# Reading a minibinder's interface with a halobacterial MarR regulator

The surface this binder covers combines a short stretch of helix, neighboring strands and several loops, including a proline-rich one near the N-terminus. It belongs to a MarR family transcriptional regulator from Halobacteria, and the sequence shown may be just one domain of the protein.

Target sequence: MAGITDPRPPLPEWIRECYDLLCSHADPPDNGKAAVQVIEYDDATDVLLSDSELALEQRDVEYALTRLLERGYFYEVEGELRVTSPEEQC

Starting minibinder, 88 residues: SEEEIKEFIKKIIEIVKEIVKDLIEQGKNVLVEIDINNKEIDIDPDFKFTNLGKKLKDLKENQVLVIVKEGWALVIVDDRPYIVPLPQ

Here is the predicted structure of the unmutated complex.
Amino acid sequence: MAGITDPRPPLPEWIRECYDLLCSHADPPDNGKAAVQVIEYDDATDVLLSDSELALEQRDVEYALTRLLERGYFYEVEGELRVTSPEEQC
Amino acid sequence: SEEEIKEFIKKIIEIVKEIVKDLIEQGKNVLVEIDINNKEIDIDPDFKFTNLGKKLKDLKENQVLVIVKEGWALVIVDDRPYIVPLPQ
């Protein structure tokens, strides 16, 4: 992790794991409309609920997604979560 | 071009930093909506990131969103997010 490349607030470890899992399932950037990785909000919820190692309940998933949005790791447009990254702005 | 967009963002940030300086020092998250064509700026000093999607739904192509917090800003231009560090 580069020391100056991510100015955003750090995440609790279990929420960082949620973020990493969601990024691994997010659709890659589309040359046309979507310049960044995206995942539908409902799909993100399903991914997190389905992961047996995280063993999250619905309430935990909602909390993690809320924290990720609050801290700018995702932003949501019309039910679609879009990944933000200081090192990969496209 | 990407270079032109980054240069534009730098100019926007310099202007916005001065406008919202006092609010940021109070620890607030500040949304700045910029209408390029009409040269209008609208400031929401109590913005929350969880409301970003609603603002983006109504955003027009001639508008830029800047969300400023202590230490960093998120700039959305042309439907692309740019994270800009703001050293204090």
């Amino acid at each position: 992790m580069a020391g100056i490349t991510d100015p955003r607030p750090p995440l609790p470890e279990w929420i960082r794991e949620c973020y990493d899992l969601l990024c691994s399932h997010a659709d890659p950037p589309d040359n046309g409309k979507a310049a960044v990785q995206v995942i539908e909000y409902d799909d993100a919820t399903d991914v997190l609920l389905s992961d047996s190692e995280l063993a999250l309940e619905q309430r935990d998933v909602e909390y993690a997604l809320t924290r990720l949005l609050e801290r700018g790791y995702f932003y949501e447009v019309e039910g679609e979560l879009r990944v933000t990254s200081p090192e990969e702005q496209c | 071009s990407e270079e032109e967009i980054k240069e534009f963002i730098k100019k926007i940030i310099e202007i916005v930093k001065e406008i919202v300086k006092d609010l940021i020092e109070q620890g607030k998250n500040v949304l700045v909506e910029i209408d390029i064509n009409n040269k209008e700026i609208d400031i929401d000093p109590d913005f929350k990131f969880t409301n970003l999607g609603k603002k983006l739904k109504d955003l027009k192509e001639n508008q830029v969103l800047v969300i400023v917090k202590e230490g960093w800003a998120l700039v959305i231009v042309d439907d692309r997010p740019y994270i800009v560090p703001l050293p204090q």

All structures here are computed, so every effect on binding is a prediction and not a measurement. Mutations are always in the binder, and each design is compared with the parent sequence, meaning the best one so far.

## 1. L56V+I83V

Q: Is L56V+I83V expected to increase the binder's affinity for the target?

A: Yes, a large increase is expected. The starting binder has no reliable placement on the target. Now Val56, in its second helix, meets the target's Tyr75 and Val77, while Val83, in its fifth strand, nestles among the target's Pro7, Arg8, Thr84, Ser85 and Pro86. Smaller hydrophobic side chains may allow a closer approach, though neither mutation can be credited alone. This becomes the parent sequence.

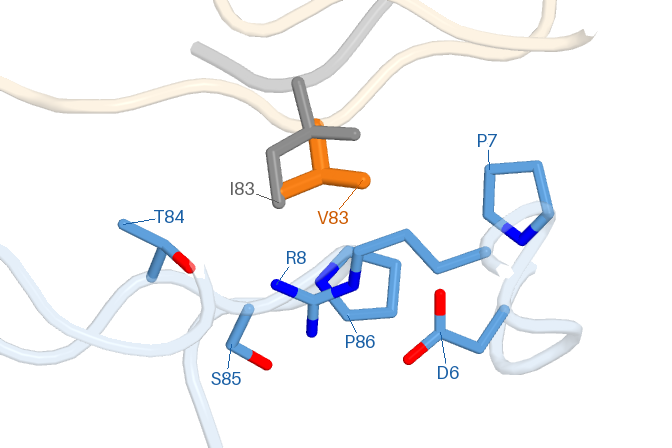
I83V beside the target's Pro7, Arg8 and Thr84 to Pro86, with the old side chain gray, the new one orange and target residues blue. Here and below, any dashes link polar atoms that lie close in one sampled model; some don't hold up in repeat predictions, and the text doesn't count them.

## 2. F49S

Q: Could you let me know whether F49S is likely to hurt the interaction?

A: Yes, it likely hurts it. Phe49, in the second helix, lies against the target's Glu70, Arg71 and Gly72, whereas serine makes no lasting contact. The binder's Trp72 picks up the target's Pro9, Arg71 and Gly72, but Thr50 lets go of target Glu70, and binder Leu74 and Val83 lose target Thr84. The ring may help seat the wider interface.

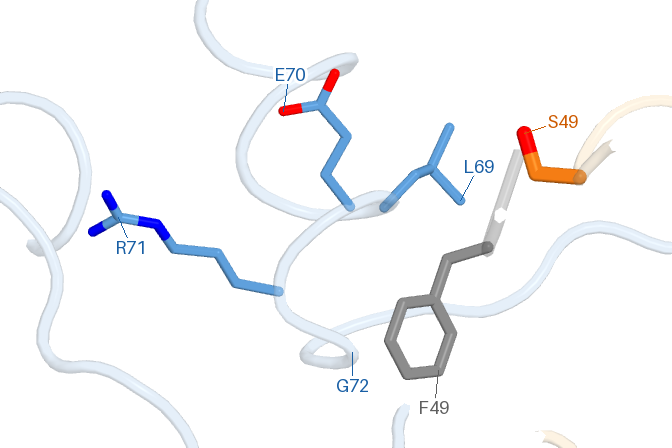
F49S with target residues Leu69 to Gly72.

## 3. V56Y+L74E

Q: How does V56Y+L74E fare against the target compared with the parent sequence?

A: It is predicted to fare far worse. The binder's Val56 had touched target Tyr75 and Val77, and Leu74, in the fourth strand, had touched target Thr84. The variant has no dependable binding position. Tyrosine may be too bulky, glutamate may be costly to bury, or both.

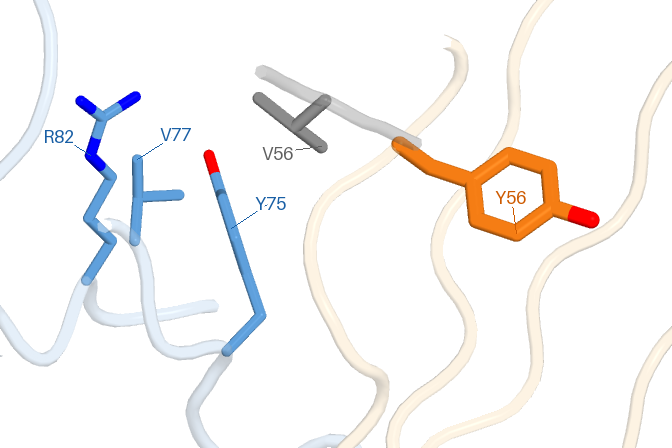
V56Y overlaid on the parent's pose, with target Tyr75, Val77 and Arg82.

## 4. L52I+I76E

Q: Is predicted binding gained or reduced with L52I+I76E?

A: Reduced, sharply. In the parent, the binder's helical Leu52 and strand residue Ile76 both rest against target Tyr75. With one reshaped and the other charged, the complex becomes uncertain. That aromatic ring plausibly prefers greasy neighbors.

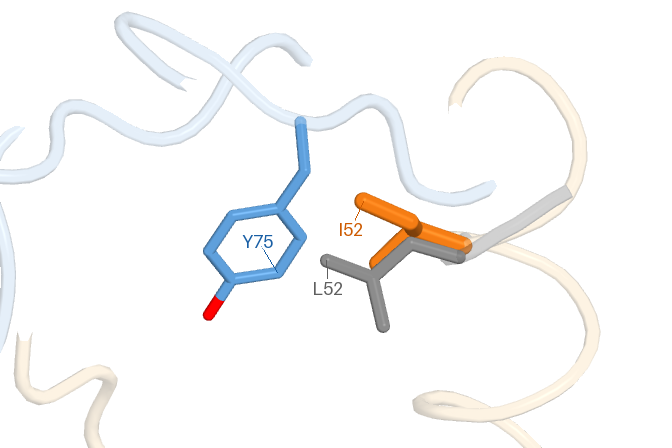
L52I next to target Tyr75.

## 5. L74N+D78N

Q: Should we expect L74N+D78N to increase affinity?

A: No; a large decrease is expected, and the binder no longer docks convincingly. Its Leu74 had contacted target Thr84, while Asp78, in a loop, had no steady partner. Making position 74 polar is a common thread with design 3, but both designs carry a second mutation.

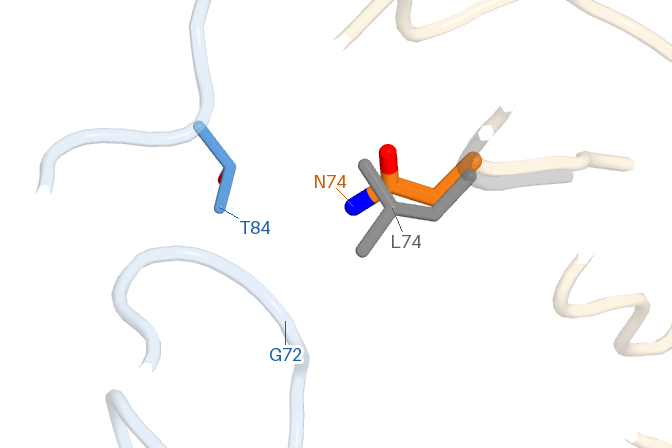
L74N near target Gly72 and Thr84.

## 6. T50R+G53R

Q: Is T50R+G53R likely to hurt the interaction?

A: Yes, probably badly. In the parent's second helix, Thr50 touches target Leu69 and Glu70, and Gly53 just grazes target Glu76 and Val77. The nearby glutamates might seem to invite arginine, yet no trustworthy arrangement emerges. There may be too little room for such long side chains.

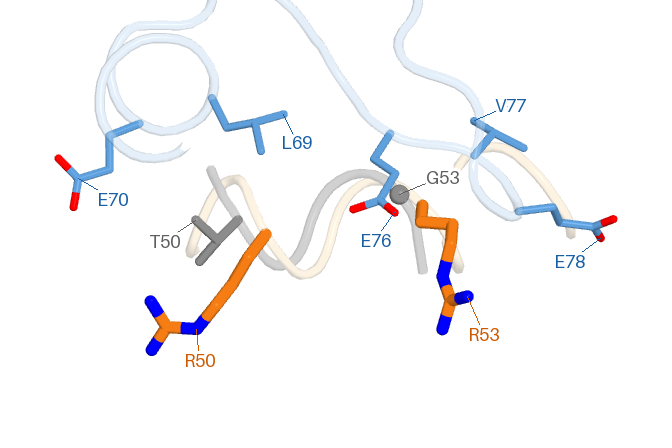
T50R and G53R with target Leu69, Glu70 and Glu76 to Glu78.

## 7. F49Y+V83H

Q: How does F49Y+V83H compare with the parent sequence?

A: It fares far worse in the model, with no clear binding position. The binder's Phe49 had covered target Glu70 to Gly72, and Val83 had sat between the target's two terminal loops. Tyrosine adds only a hydroxyl, whereas histidine brings a larger, polar ring, but this pair alone cannot assign blame.

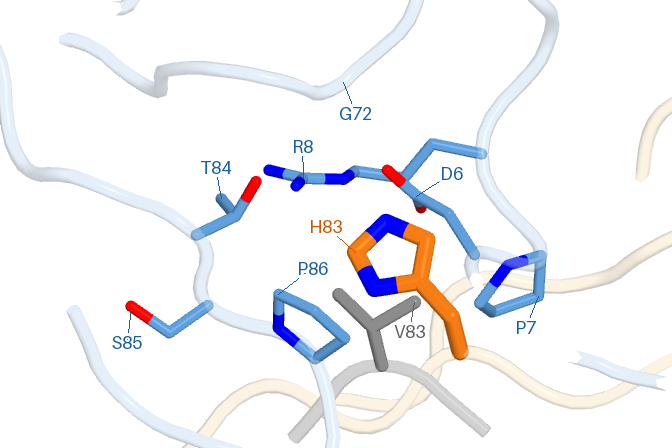
V83H among target Pro7, Arg8 and Thr84 to Pro86.

## 8. W72Y+P85S

Q: Does W72Y+P85S gain or reduce predicted binding?

A: It reduces it. Like the tryptophan it replaces in the fourth strand, Tyr72 touches target Pro7 and Arg8, and it adds Pro9 and a hydrogen bond to the Arg71 backbone. However, Ser85 only brushes target Pro7, where the binder's proline had made firm contact. Binder Phe49 also loses target Arg71, and Thr50 loses Glu70. The new hydrogen bond apparently cannot make up for looser packing.

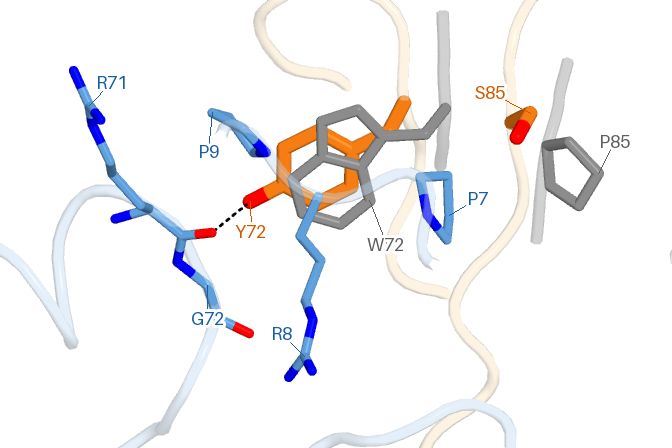
W72Y and P85S with target Pro7 to Pro9, Arg71 and Gly72.

## 9. F49H

Q: Is F49H expected to raise affinity?

A: No; a decrease is expected. Histidine touches target Leu69 and Glu70, giving up phenylalanine's hold on Arg71 and Gly72. Binder Gly53 gains a backbone hydrogen bond with target Glu76, and Trp72 reaches target Pro9 and Arg71. But as with serine, Thr50 loses target Glu70, and Leu74 and Val83 lose target Thr84. A smaller, more polar ring seems a poor substitute.

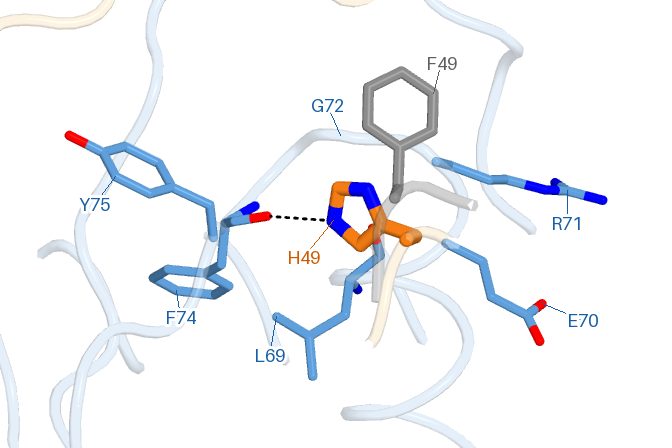
F49H with target Leu69 to Gly72, Phe74 and Tyr75.

## 10. F49Y

Q: Would F49Y be likely to hurt the interaction?

A: No, the interaction probably stays about the same. Tyrosine keeps phenylalanine's contacts with target Glu70, Arg71 and Gly72, and binder Trp72 adds target Pro9. A six-membered aromatic ring seems to be what counts, which also points to V83H as the main problem in design 7. The parent keeps Phe49.

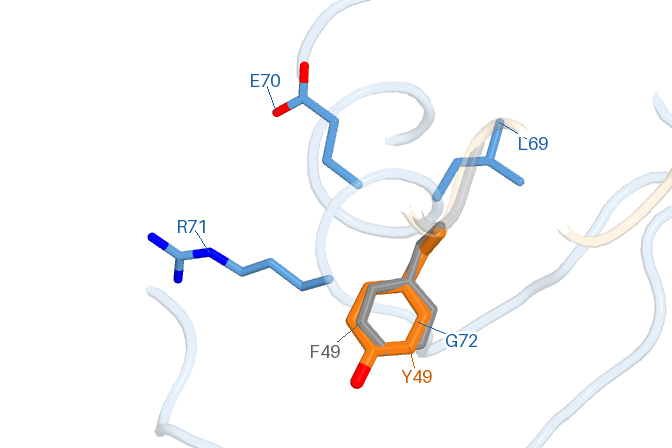
F49Y beside target Leu69 to Gly72.

## 11. T50V+R80Q

Q: How does T50V+R80Q fare relative to the parent sequence?

A: Far worse, by prediction, and its placement is unreliable. Binder Thr50 had met target Leu69 and Glu70, and Arg80, in the fifth strand, had leaned on target Ala35. Valine removes a hydroxyl, and glutamine removes reach and charge. The contacts do not reveal which loss matters.

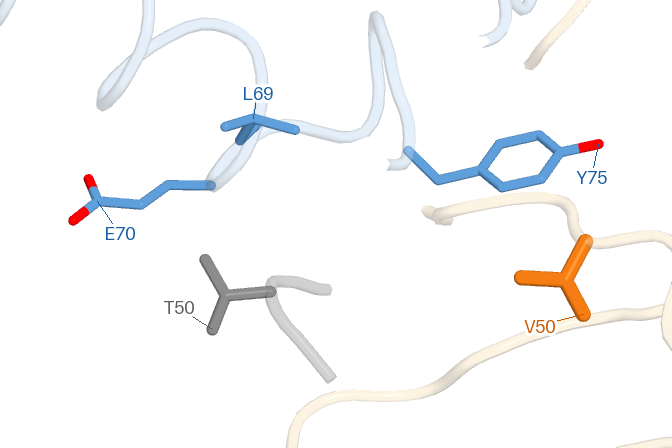
T50V superimposed on the parent's pose, with target Leu69, Glu70 and Tyr75.

## 12. L65I+V83I

Q: Is modeled binding gained or reduced with L65I+V83I?

A: Reduced. Binder position 65, in the third strand, makes no steady target contact before or after. Ile83 touches the same target residues as valine: Pro7, Arg8 and Thr84 to Pro86. The contacts leave the drop unexplained, though the extra carbon could crowd this spot.

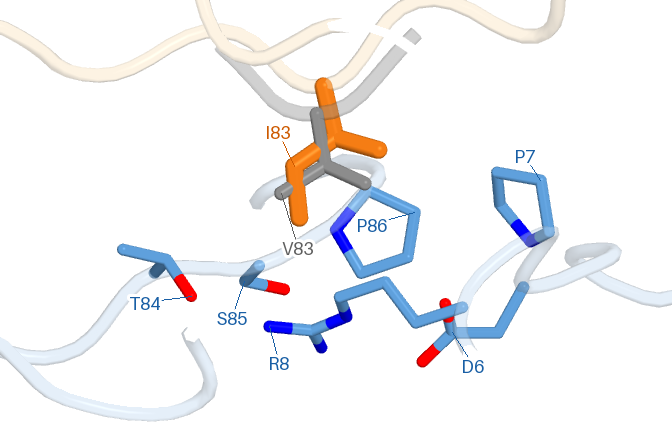
V83I with target Asp6 to Arg8 and Thr84 to Pro86.

## 13. L52F+V84D

Q: Is higher affinity expected from L52F+V84D?

A: No; a large decrease is expected, with no settled complex. Binder Leu52 had rested on target Tyr75, and Val84 had only skimmed target Pro7. Phenylalanine may overfill the space by the tyrosine, while aspartate, a poor strand former, may disturb the binder's fifth strand.

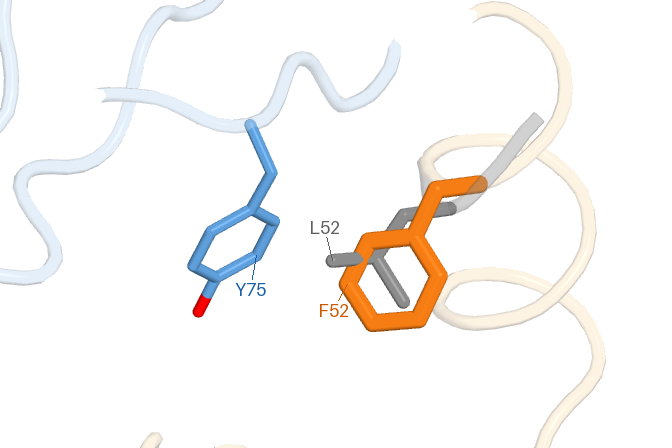
L52F alongside target Tyr75.

## 14. Q63G+V83I

Q: Could you tell me whether Q63G+V83I is likely to hurt the interaction?

A: Yes, it likely does. Binder position 63, in the third strand, has no steady target contact either way, and Ile83 again keeps valine's partners. Binder Trp72 gains target Pro9, while Phe49 loses target Arg71. Both returns to isoleucine fall short, suggesting that valine fits better, although glycine could also loosen its strand.

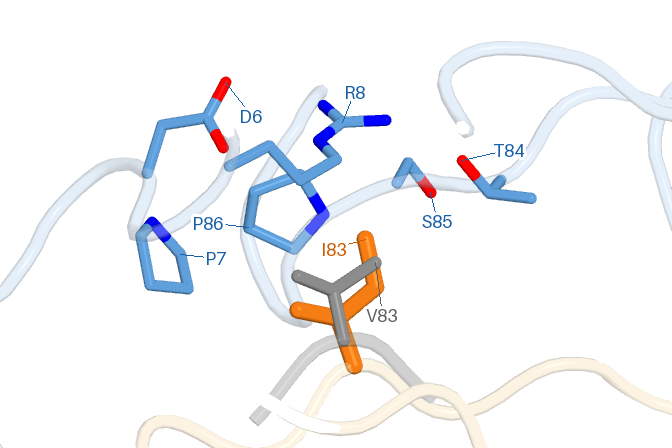
V83I between target Pro7 and Arg8 and target Thr84 to Pro86.

## 15. P81I

Q: Briefly, how does P81I fare against the parent sequence?

A: It is predicted to fare far worse. Pro81, in the binder's fifth strand, touches target Val36, Tyr75 and Thr84, and this mutation alone leaves the binder without a credible placement. Isoleucine is hydrophobic too, so proline's compact shape or backbone constraint is probably what matters.

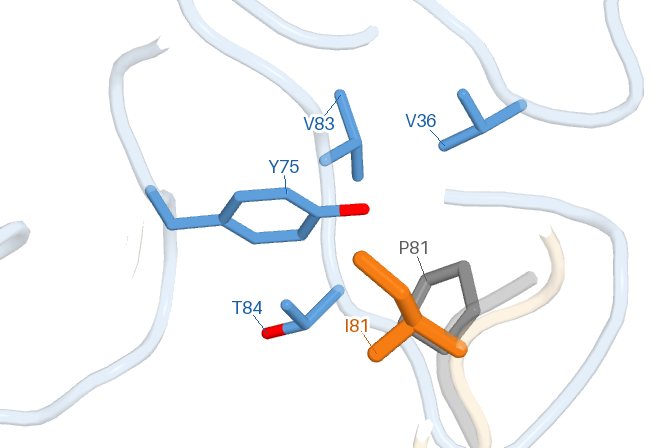
P81I laid onto the parent's pose, with target Val36, Tyr75, Val83 and Thr84.

## 16. K57E+L59M

Q: Is predicted binding gained or reduced with K57E+L59M?

A: Gained. Lys57, in the second helix, had formed a salt bridge with target Glu78; Glu57 instead lies against target Val77. Loop position 59 has no steady target contact before or after. Elsewhere, binder Asp79 forms a salt bridge with target Arg82, and Arg80 adds target Ala34 and Val36. A small shift in seating may explain the gain, though neither mutation is isolated. This is the new parent sequence.

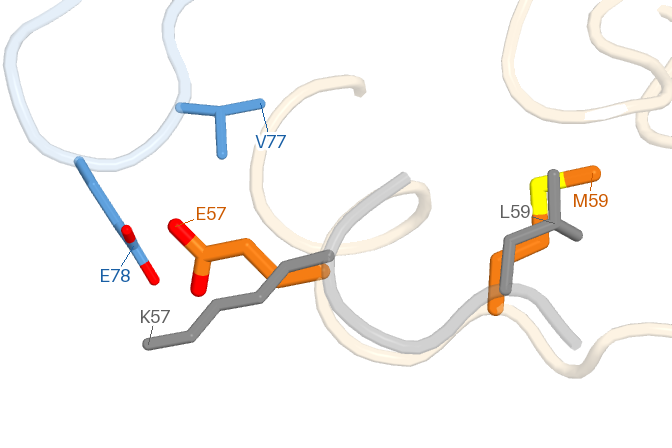
K57E and L59M with target Val77 and Glu78.

## 17. K69Q

Q: Is K69Q expected to increase affinity?

A: Yes, a large increase is expected. Neither lysine nor glutamine at this third-strand position steadily touches the target, and binder Arg80 actually loses target Ala34 and Val36. The contacts do not explain the gain; removing a positive charge might act indirectly. The mutation is kept.

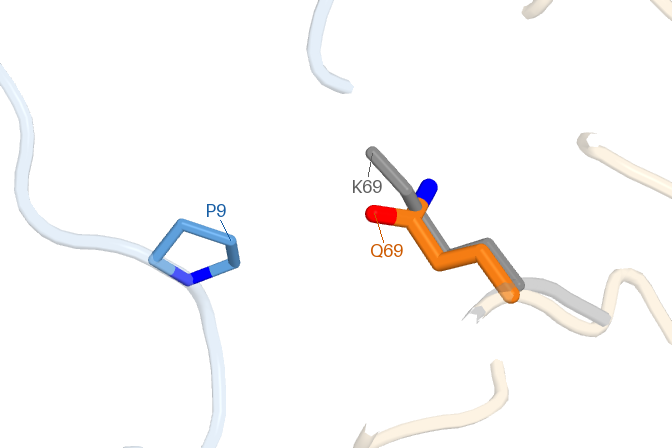
K69Q with target Pro9.

## What this target wants

Design 17, carrying L56V+K57E+L59M+K69Q+I83V, is the best overall. Its modeled interface is confident, and it is predicted to bind far better than the start.

Final sequence: SEEEIKEFIKKIIEIVKEIVKDLIEQGKNVLVEIDINNKEIDIDPDFKFTNLGKKVEDMKENQVLVIVQEGWALVIVDDRPYVVPLPQ

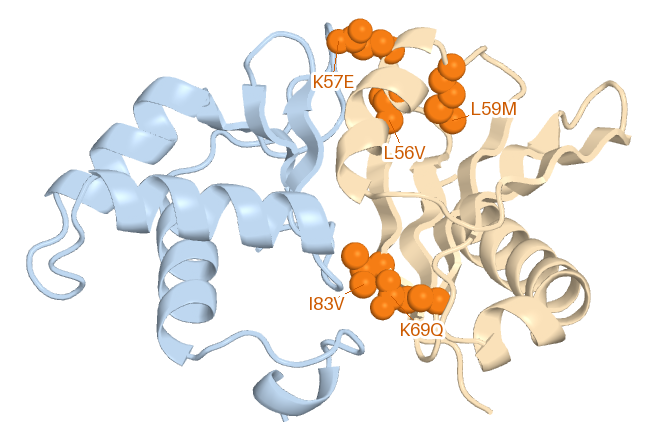
The final complex, with the target pale blue, the binder pale orange and side chains that differ from the start as orange spheres.

The predictions favor a closely fitted, mostly hydrophobic face. On the binder's helix, they favor phenylalanine or tyrosine at 49 over target Glu70 to Gly72, with small Thr50 and Gly53 nearby. Aliphatic Leu52, Val56 and Ile76 gather around target Tyr75, and Glu57 meets target Val77.

On the binder's strands, the predictions favor Pro81 against target Val36, Tyr75 and Thr84, and compact Val83 between the target's terminal loops. Binder Trp72 and Pro85 cover target Pro7, Leu74 covers Thr84, and Arg80 reaches Ala35. Off the interface, glutamine is favored over lysine at binder position 69.

The models argue against serine or histidine at 49 and isoleucine at 81. They also discourage added bulk or polarity at the snug hydrophobic positions, though that evidence comes from paired mutations. An extra hydrogen bond is no guarantee of better predicted binding when the surrounding packing slips.